The target is the Stage 0 sporulation protein A homolog from a Clostridia bacterium, and the sequence used may be a single domain of it.

Target sequence: MEKARVLIVDDQEGVRQLLQETCLLLGYEAMTAKSGLEALDLVQKHNFQIALVDMKMPGLNGLSTTERLLATGKHLNIIVMSGFCDGESEISELSSHLEIAAVMKKPFDLEELKVVLEKNISK

The binder is a nanobody (VHH) of 117 residues, which starts as: QVQLQESGGGLVQAGGSLRLSCAASGSISSFNIMGWYRQAPGKQRELVAVISGGSALYADSVKGRFTISRDNAKNTVYLQMDSLRPEDTAVYYCNALQYGDSYEEYWGQGTQVTVSS

The predicted pose of the binder on its target:
Amino acid sequence: MEKARVLIVDDQEGVRQLLQETCLLLGYEAMTAKSGLEALDLVQKHNFQIALVDMKMPGLNGLSTTERLLATGKHLNIIVMSGFCDGESEISELSSHLEIAAVMKKPFDLEELKVVLEKNISK
Amino acid sequence: QVQLQESGGGLVQAGGSLRLSCAASGSISSFNIMGWYRQAPGKQRELVAVISGGSALYADSVKGRFTISRDNAKNTVYLQMDSLRPEDTAVYYCNALQYGDSYEEYWGQGTQVTVSS
């Protein structure tokens, strides 16, 4: 009945627009944040079921953003978007002491995004 | 650099069909997401259809009437538009995106579709 809401955190406008529009086509509500700090502000004001967080962002990076989002205590399933050049040690560290819902490796296609969202919307 | 060129637009009566083509100047196999947008006069550009891998998504306003497809061998993306309505009148733009470690996005110049009642 009520649509689940996805927060998209990525510093690239084209990525934010594409992912937001894709989420809308898949039947979700979506909001975007251009930085980890903006994402933290938005989660204080709105409820989200899922956050898609890019690993590499200027300023507060994806790892730090994820840590702080989890520290809010809100029920939020965090999916980290990781590129080929992102360090395996950073992702391993994230997984070893932070409870994230999933890691999506870029490039990912729409079926991968759809499946990951479906798997994590009900948790 | 890849350039995208749309073709196949024109004037058609309501209920008719058109097939839009978007030809790329190079290989499209590296683009993981391609799509069609449209912009009617005085309105914001809106997503019509997007294809990635073997999956396609459509705006509700065109679902069941439009079909997106891609042919990597011809470096071309298509939009088959059936049961056209006057409200489908717009400039249609092709878009290609590679979203990975690097971000690349290309747009065509657009092709006019006019649906008369």

Numbering is sequential along each chain, not by an antibody scheme. The site on the target comprises the helical residues E13, G14, V15, L18, E21, T22, L25, L26, L110, E111 and K114, together with the loop residues Q12 and K106 to D109. All structures and effects described here come from computation, not from experiment.

Mutations always refer to the binder. Each trial modifies the running best, initially the starting design, and is compared with it.

## Trial 1: N32I + G100S

N32I + G100S ranks far lower. In CDR1, N32 rests on target P107 and hydrogen-bonds to the backbone of target F108, which an isoleucine side chain cannot do. G100 in CDR3 grazes target K106 and P107. The variant has no reliable pose, so the missing bond is only a possible cause.

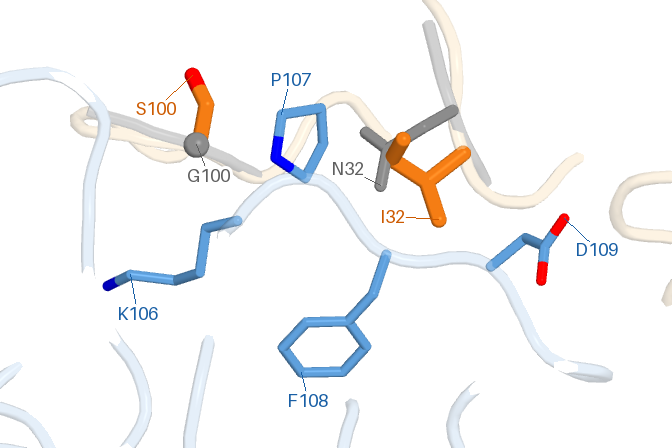
N32I + G100S near target K106 to D109, with old side chains gray, new ones orange and target residues blue. Throughout, dashed lines are the polar contacts of just the one model drawn; the text goes by what most predictions agree on, which may be fewer bonds.

## Trial 2: I33L + S52T

I33L + S52T is predicted to be very damaging. I33 in CDR1 lies against target L18, while S52 in CDR2 contacts target D109 and L110 and hydrogen-bonds to the L110 backbone. The variant cannot be placed with confidence. Both mutations preserve chemistry but alter branching, which suggests that shape matters at one or both positions.

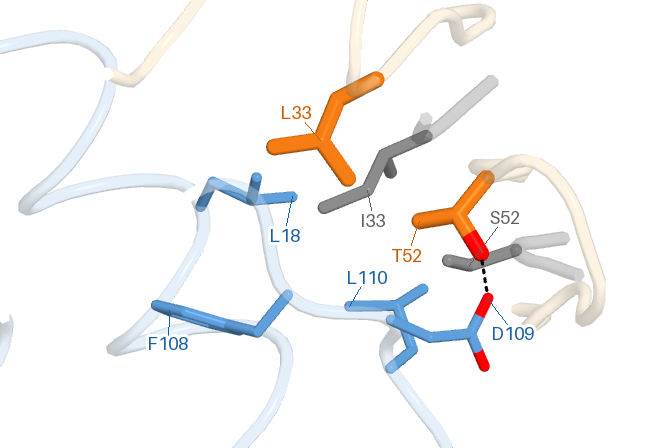
I33L + S52T with target L18, F108, D109 and L110.

## Trial 3: S55A + G100L

With S55A + G100L, predicted affinity decreases sharply. S55 in CDR2 only brushes target E111, and G100 is similarly peripheral, so lost contacts explain little. Leucine may crowd or strain CDR3, but there is no dependable pose to check.

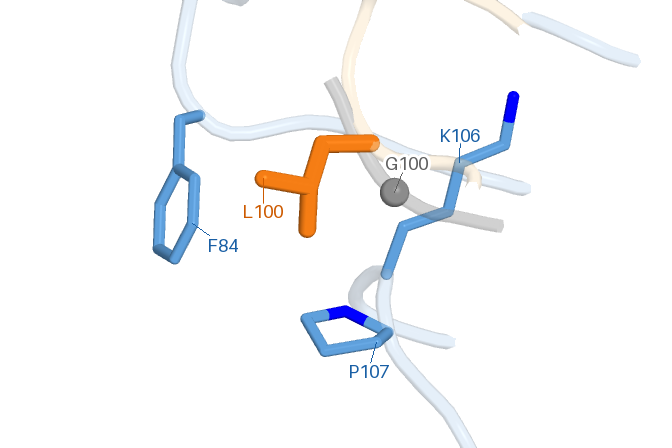
G100L beside target F84, K106 and P107.

## Trial 4: Y58D + D101P

Y58D + D101P gives a much poorer predicted binder. Y58 in CDR2 hardly reaches target L25, whereas D101 in CDR3 lies along target G83 to C85 and hydrogen-bonds to the backbone of F84 and C85. Proline lacks the carboxylate and restricts the loop, a plausible cost, although the new binding mode is uncertain.

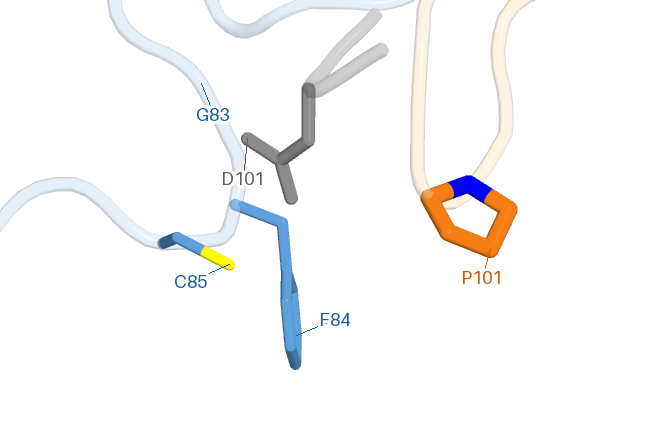
D101P, overlaid on the earlier pose, with target G83, F84 and C85.

## Trial 5: I33Q + G100W

For I33Q + G100W, the predicted effect is strongly negative. Glutamine puts a polar amide where I33 meets the nonpolar target L18, and tryptophan replaces the smallest residue with the largest. Either could explain why no convincing complex emerges.

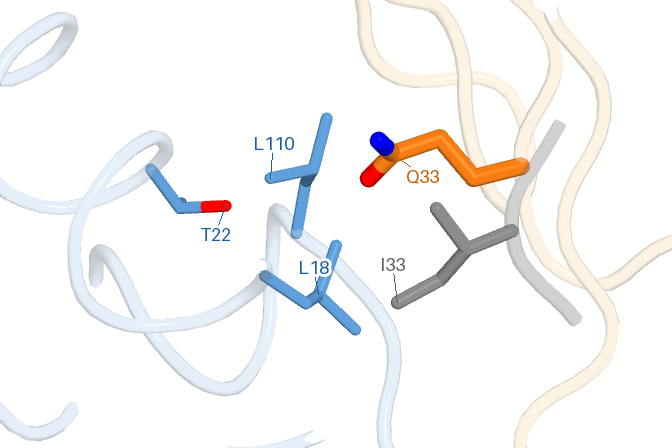
I33Q with target L18, T22 and L110.

## Trial 6: S55K + L57V

S55K + L57V ranks much lower. L57 in CDR2 contacts target L26 and L110, and the shorter valine may fail to span them. Without a trustworthy pose, this cannot be separated from the effect of lysine near target E111.

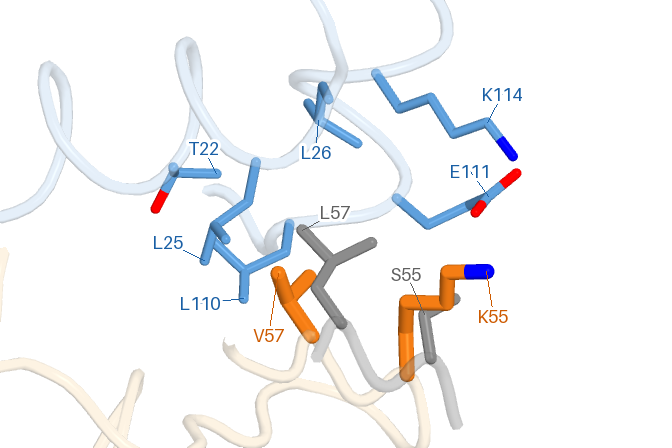
S55K + L57V with target L25, L26, L110 and E111.

## Trial 7: V50D + Y99I

V50D + Y99I is predicted to be severely damaging. V50 in CDR2 sits on target L110, where burying a charge should be costly. Y99 in CDR3 contacts target V15, K106 and F108 and hydrogen-bonds to target D10. The variant's placement is unresolved, and either mutation may be responsible.

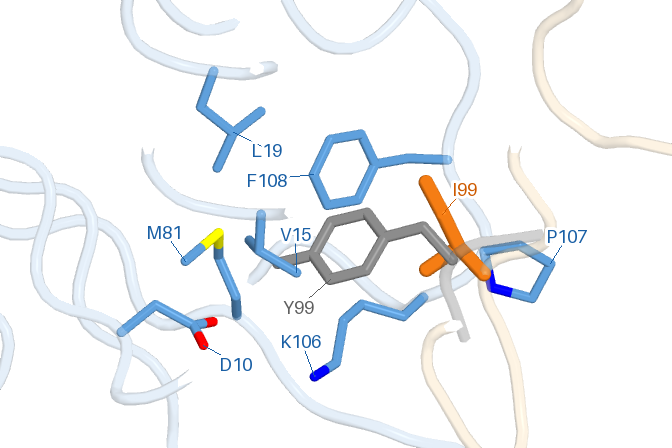
Y99I, overlaid on the earlier pose, with target D10, V15, K106 and F108.

## Trial 8: S52R + Y99D

After S52R + Y99D, predicted affinity decreases greatly. Arginine may be too large for the spot where serine bonds to the target L110 backbone, and aspartate brings charge toward the nonpolar target V15 and F108. Both ideas rest on the old contacts, since the new pose is unreliable.

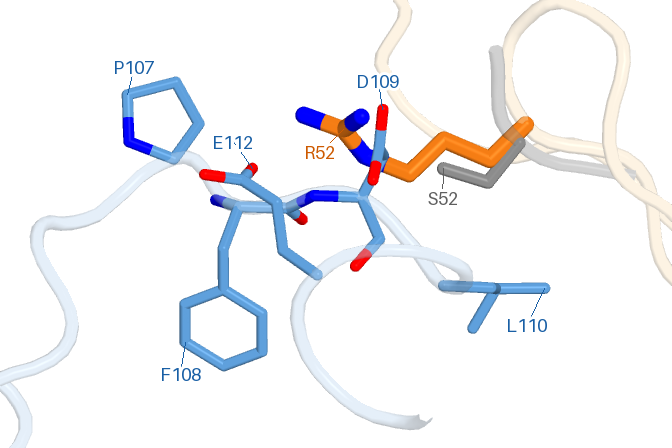
S52R, overlaid on the earlier pose, with target P107 to L110 and E112.

## Trial 9: S55R + L57W

S55R + L57W is a far poorer predicted binder, so the starting design remains the running best. Arginine could in principle complement target E111, but tryptophan may not fit where leucine meets target L26 and L110. No credible pose settles the question.

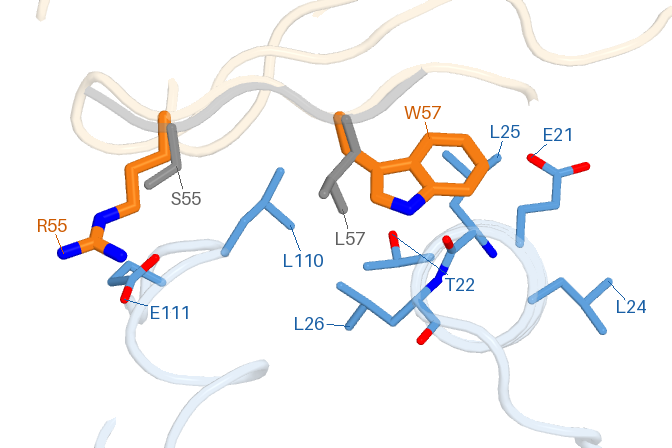
S55R + L57W, overlaid on the earlier pose, with target L25, L26, L110 and E111.

## Trial 10: G53N + L97F

G53N + L97F ranks higher and becomes the running best. In CDR2, G53 only skims target D109, whereas N53 hydrogen-bonds to it through the binder backbone, and neighbouring S52 gains a bond to it too. In CDR3, F97 keeps leucine's contact with target L18 while offering a broader nonpolar face. Either change, or both, may supply the gain.

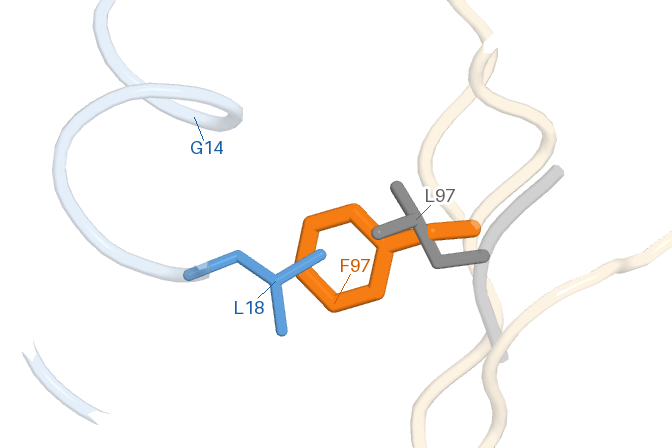
L97F with target G14 and L18.

## Trial 11: Y99M + G100A

Y99M + G100A is predicted to be advantageous and is carried forward. M99 gives up the hydrogen bond to target D10, keeps target V15, K106 and F108, and reaches target L19. A100 loses the backbone bond that G100 makes to target K106 in the preceding design.

Meanwhile, F97 gains contact with target G14 and V15, and binder Y103 forms a backbone hydrogen bond to target Q12. Flexible methionine may let CDR3 settle against the helix, though alanine could contribute.

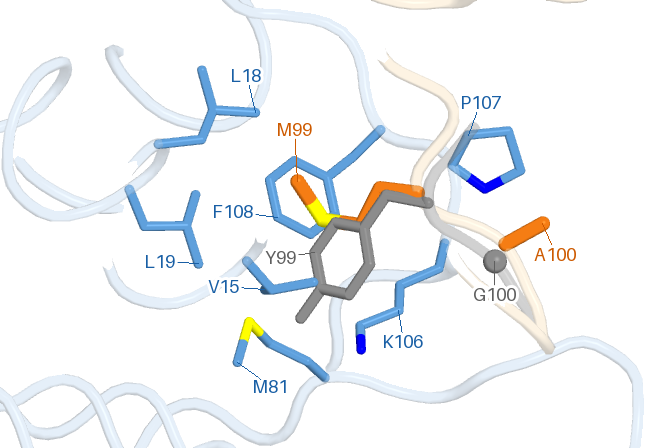
Y99M + G100A with target V15, L19, K106 and F108.

## Trial 12: S55K + M99F

For S55K + M99F, the predicted effect is negative. K55 makes fuller contact with target E111, and binder A100 gains target P107. However, F99 no longer reaches target L19, and Y103 loses its backbone bond to target Q12. The rigid ring may shift CDR3 in this combination, but its effect is not isolated.

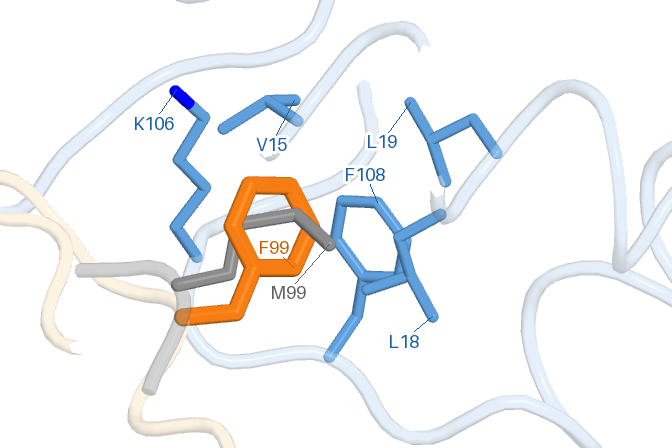
M99F with target V15, L19, K106 and F108.

## Trial 13: M34V + S55K

M34V + S55K yields a better predicted binder and the new running best. Position 34 in CDR1 has no persistent target contact before or after, and K55 only grazes target E111, although their charges are complementary.

Elsewhere, N53 now packs against target D109 with a side-chain hydrogen bond, and framework L47 gains a backbone bond to target E21. Binder Y37 loses its bond to E21, and N32 loses its hold on target P107 and F108. The benefit may be indirect, as the mutated residues' own contacts do not explain it.

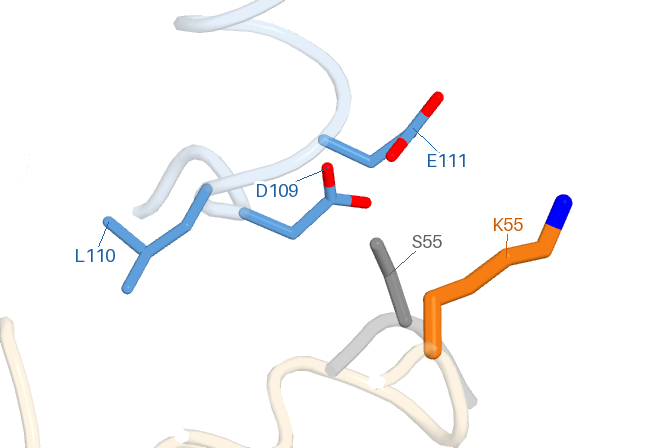
S55K with target D109, L110 and E111.

## Trial 14: N53G + F97L

N53G + F97L ranks far lower. Restoring these starting residues removes the bond and packing between position 53 and target D109, and L97 keeps target G14 but loses V15 and L18. Binder N32 and D101 regain bonds to the target backbone, apparently without compensating. This supports the N53 and F97 pair without showing which matters more.

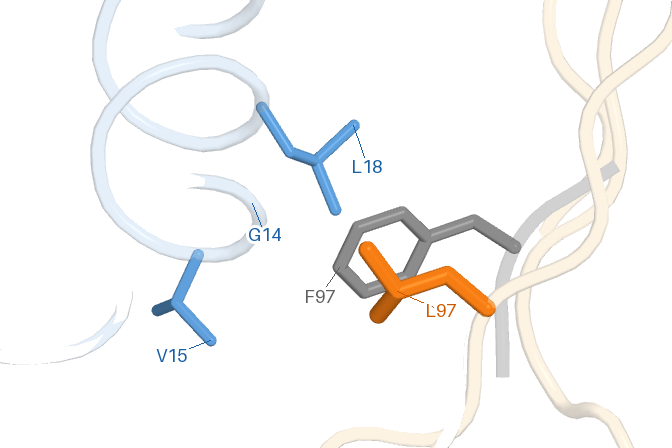
F97L with target G14, V15 and L18.

## Trial 15: M99F + A100S

M99F + A100S is predicted to be tolerated, ranking about level, and is not kept. M99 at this stage contacts target K106, P107 and F108, and F99 adds target V15 and L18. Neither alanine nor serine at binder position 100 makes a lasting contact. Phenylalanine can therefore be accommodated here, but the extra contacts bring no evident net gain.

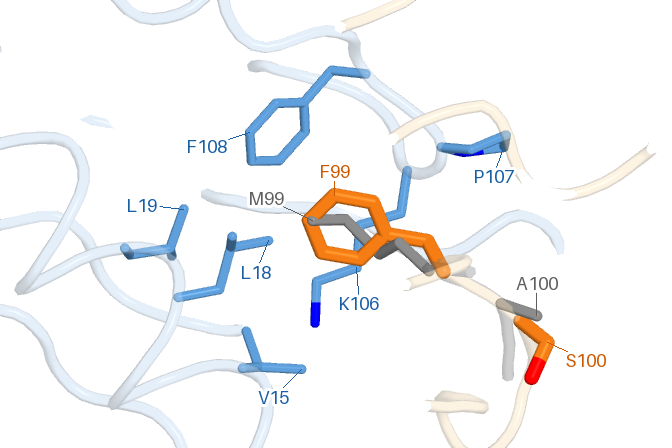
M99F + A100S with target V15, L18 and K106 to F108.

## Trial 16: M99P + Y103P

With M99P + Y103P, predicted affinity decreases steeply. P99 loses target K106. P103 still touches target Q12 and V15 but loses tyrosine's packing on G14 and the hydrogen bonds to Q12 and G14. Proline has neither a backbone NH nor a hydroxyl, and two prolines may distort CDR3. Binder D101 also ends up near the like-charged target D86.

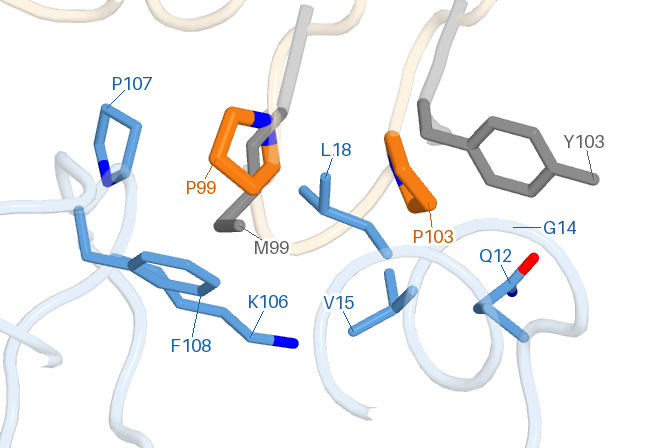
M99P + Y103P with target Q12, G14, V15 and K106 to F108.

## Trial 17: L57V + D101N

L57V + D101N is predicted to be highly damaging. In the running best, L57 rests on target L110, while D101 merely brushes target Q12. As in trial 6, a variant containing V57 cannot be reliably placed, which casts suspicion on the shorter side chain without clearing D101N.

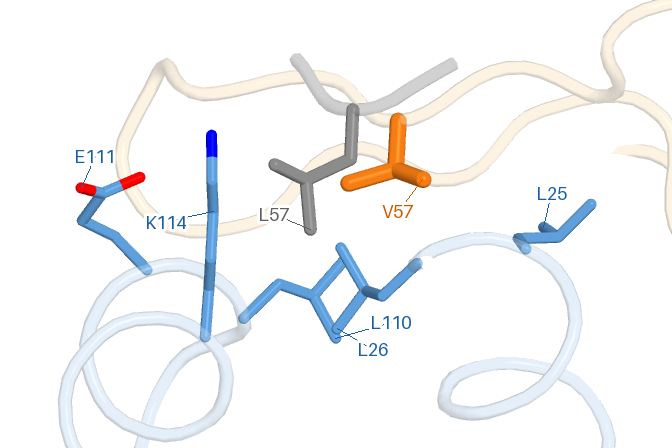
L57V with target L25, L26 and L110.

## Trial 18: I33L + L57A

I33L + L57A makes a much poorer predicted binder. I33 now bridges target L18 and L110, and L57 also contacts L110. Reshaping one and truncating the other probably loosens this hydrophobic cluster, although the resulting pose is too uncertain to show it.

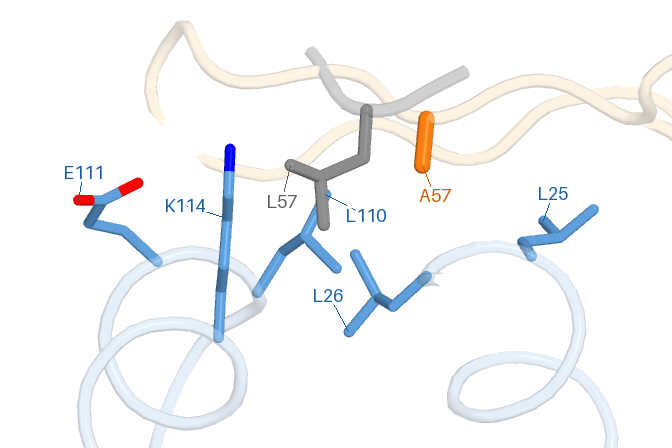
L57A with target L25, L26 and L110.

## Trial 19: A59I + F97Y

A59I + F97Y ranks much lower. Position 59 in CDR2 only skims target L25 with either side chain. Y97 keeps target L18 but loses G14 and V15, and the bonds from N53 to target D109 and from L47 to target E21 disappear, despite some gains elsewhere. The added hydroxyl may suit this nonpolar helix face poorly, though A59I could share the blame.

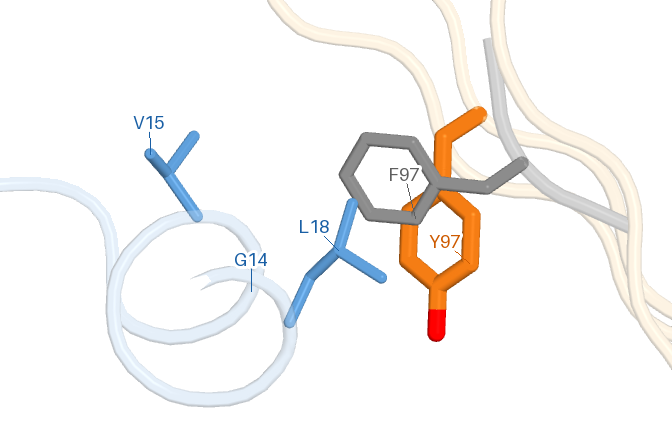
F97Y with target G14, V15 and L18.

## The best design and what the target favors

The overall best design comes from trial 13. It carries M34V + G53N + S55K + L97F + Y99M + G100A, ranks far higher than the start and has a confidently predicted interface.

Final sequence: QVQLQESGGGLVQAGGSLRLSCAASGSISSFNIVGWYRQAPGKQRELVAVISNGKALYADSVKGRFTISRDNAKNTVYLQMDSLRPEDTAVYYCNAFQMADSYEEYWGQGTQVTVSS

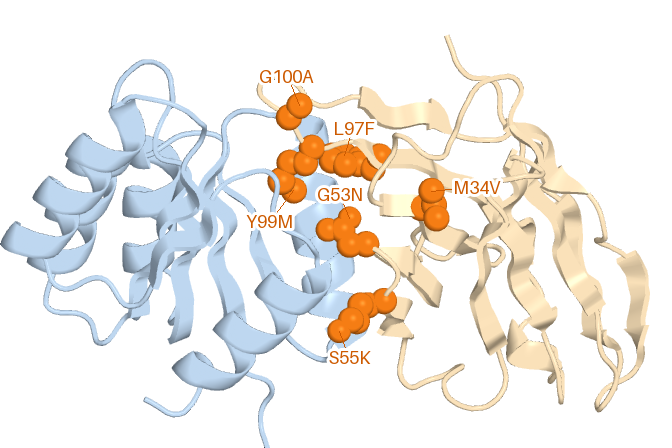
The final complex, with the target pale blue, the binder pale orange and side chains that differ from the start as orange spheres.

The predictions favor a closely fitted aliphatic cluster of binder I33, V50 and L57 around target L110. Beside it, they favor a small hydrogen-bonding S52 at the L110 backbone and the amide of N53 at target D109. In CDR3, the preferred set is a nonpolar aromatic F97 on target G14, V15 and L18, a hydrophobic residue such as M99 along target K106 to F108, and Y103 packing and hydrogen-bonding at target Q12 and G14. Framework Y37 and L47, never mutated, together cover target E21 and L25.

Because the mutations come in pairs, individual preferences remain inferences. With that caution, the predictions disfavor reshaping binder I33 or L57, enlarging S52, placing aspartate at 50 or 99, replacing F97 with leucine or tyrosine, adding bulk beyond alanine or serine at 100, and introducing proline into CDR3.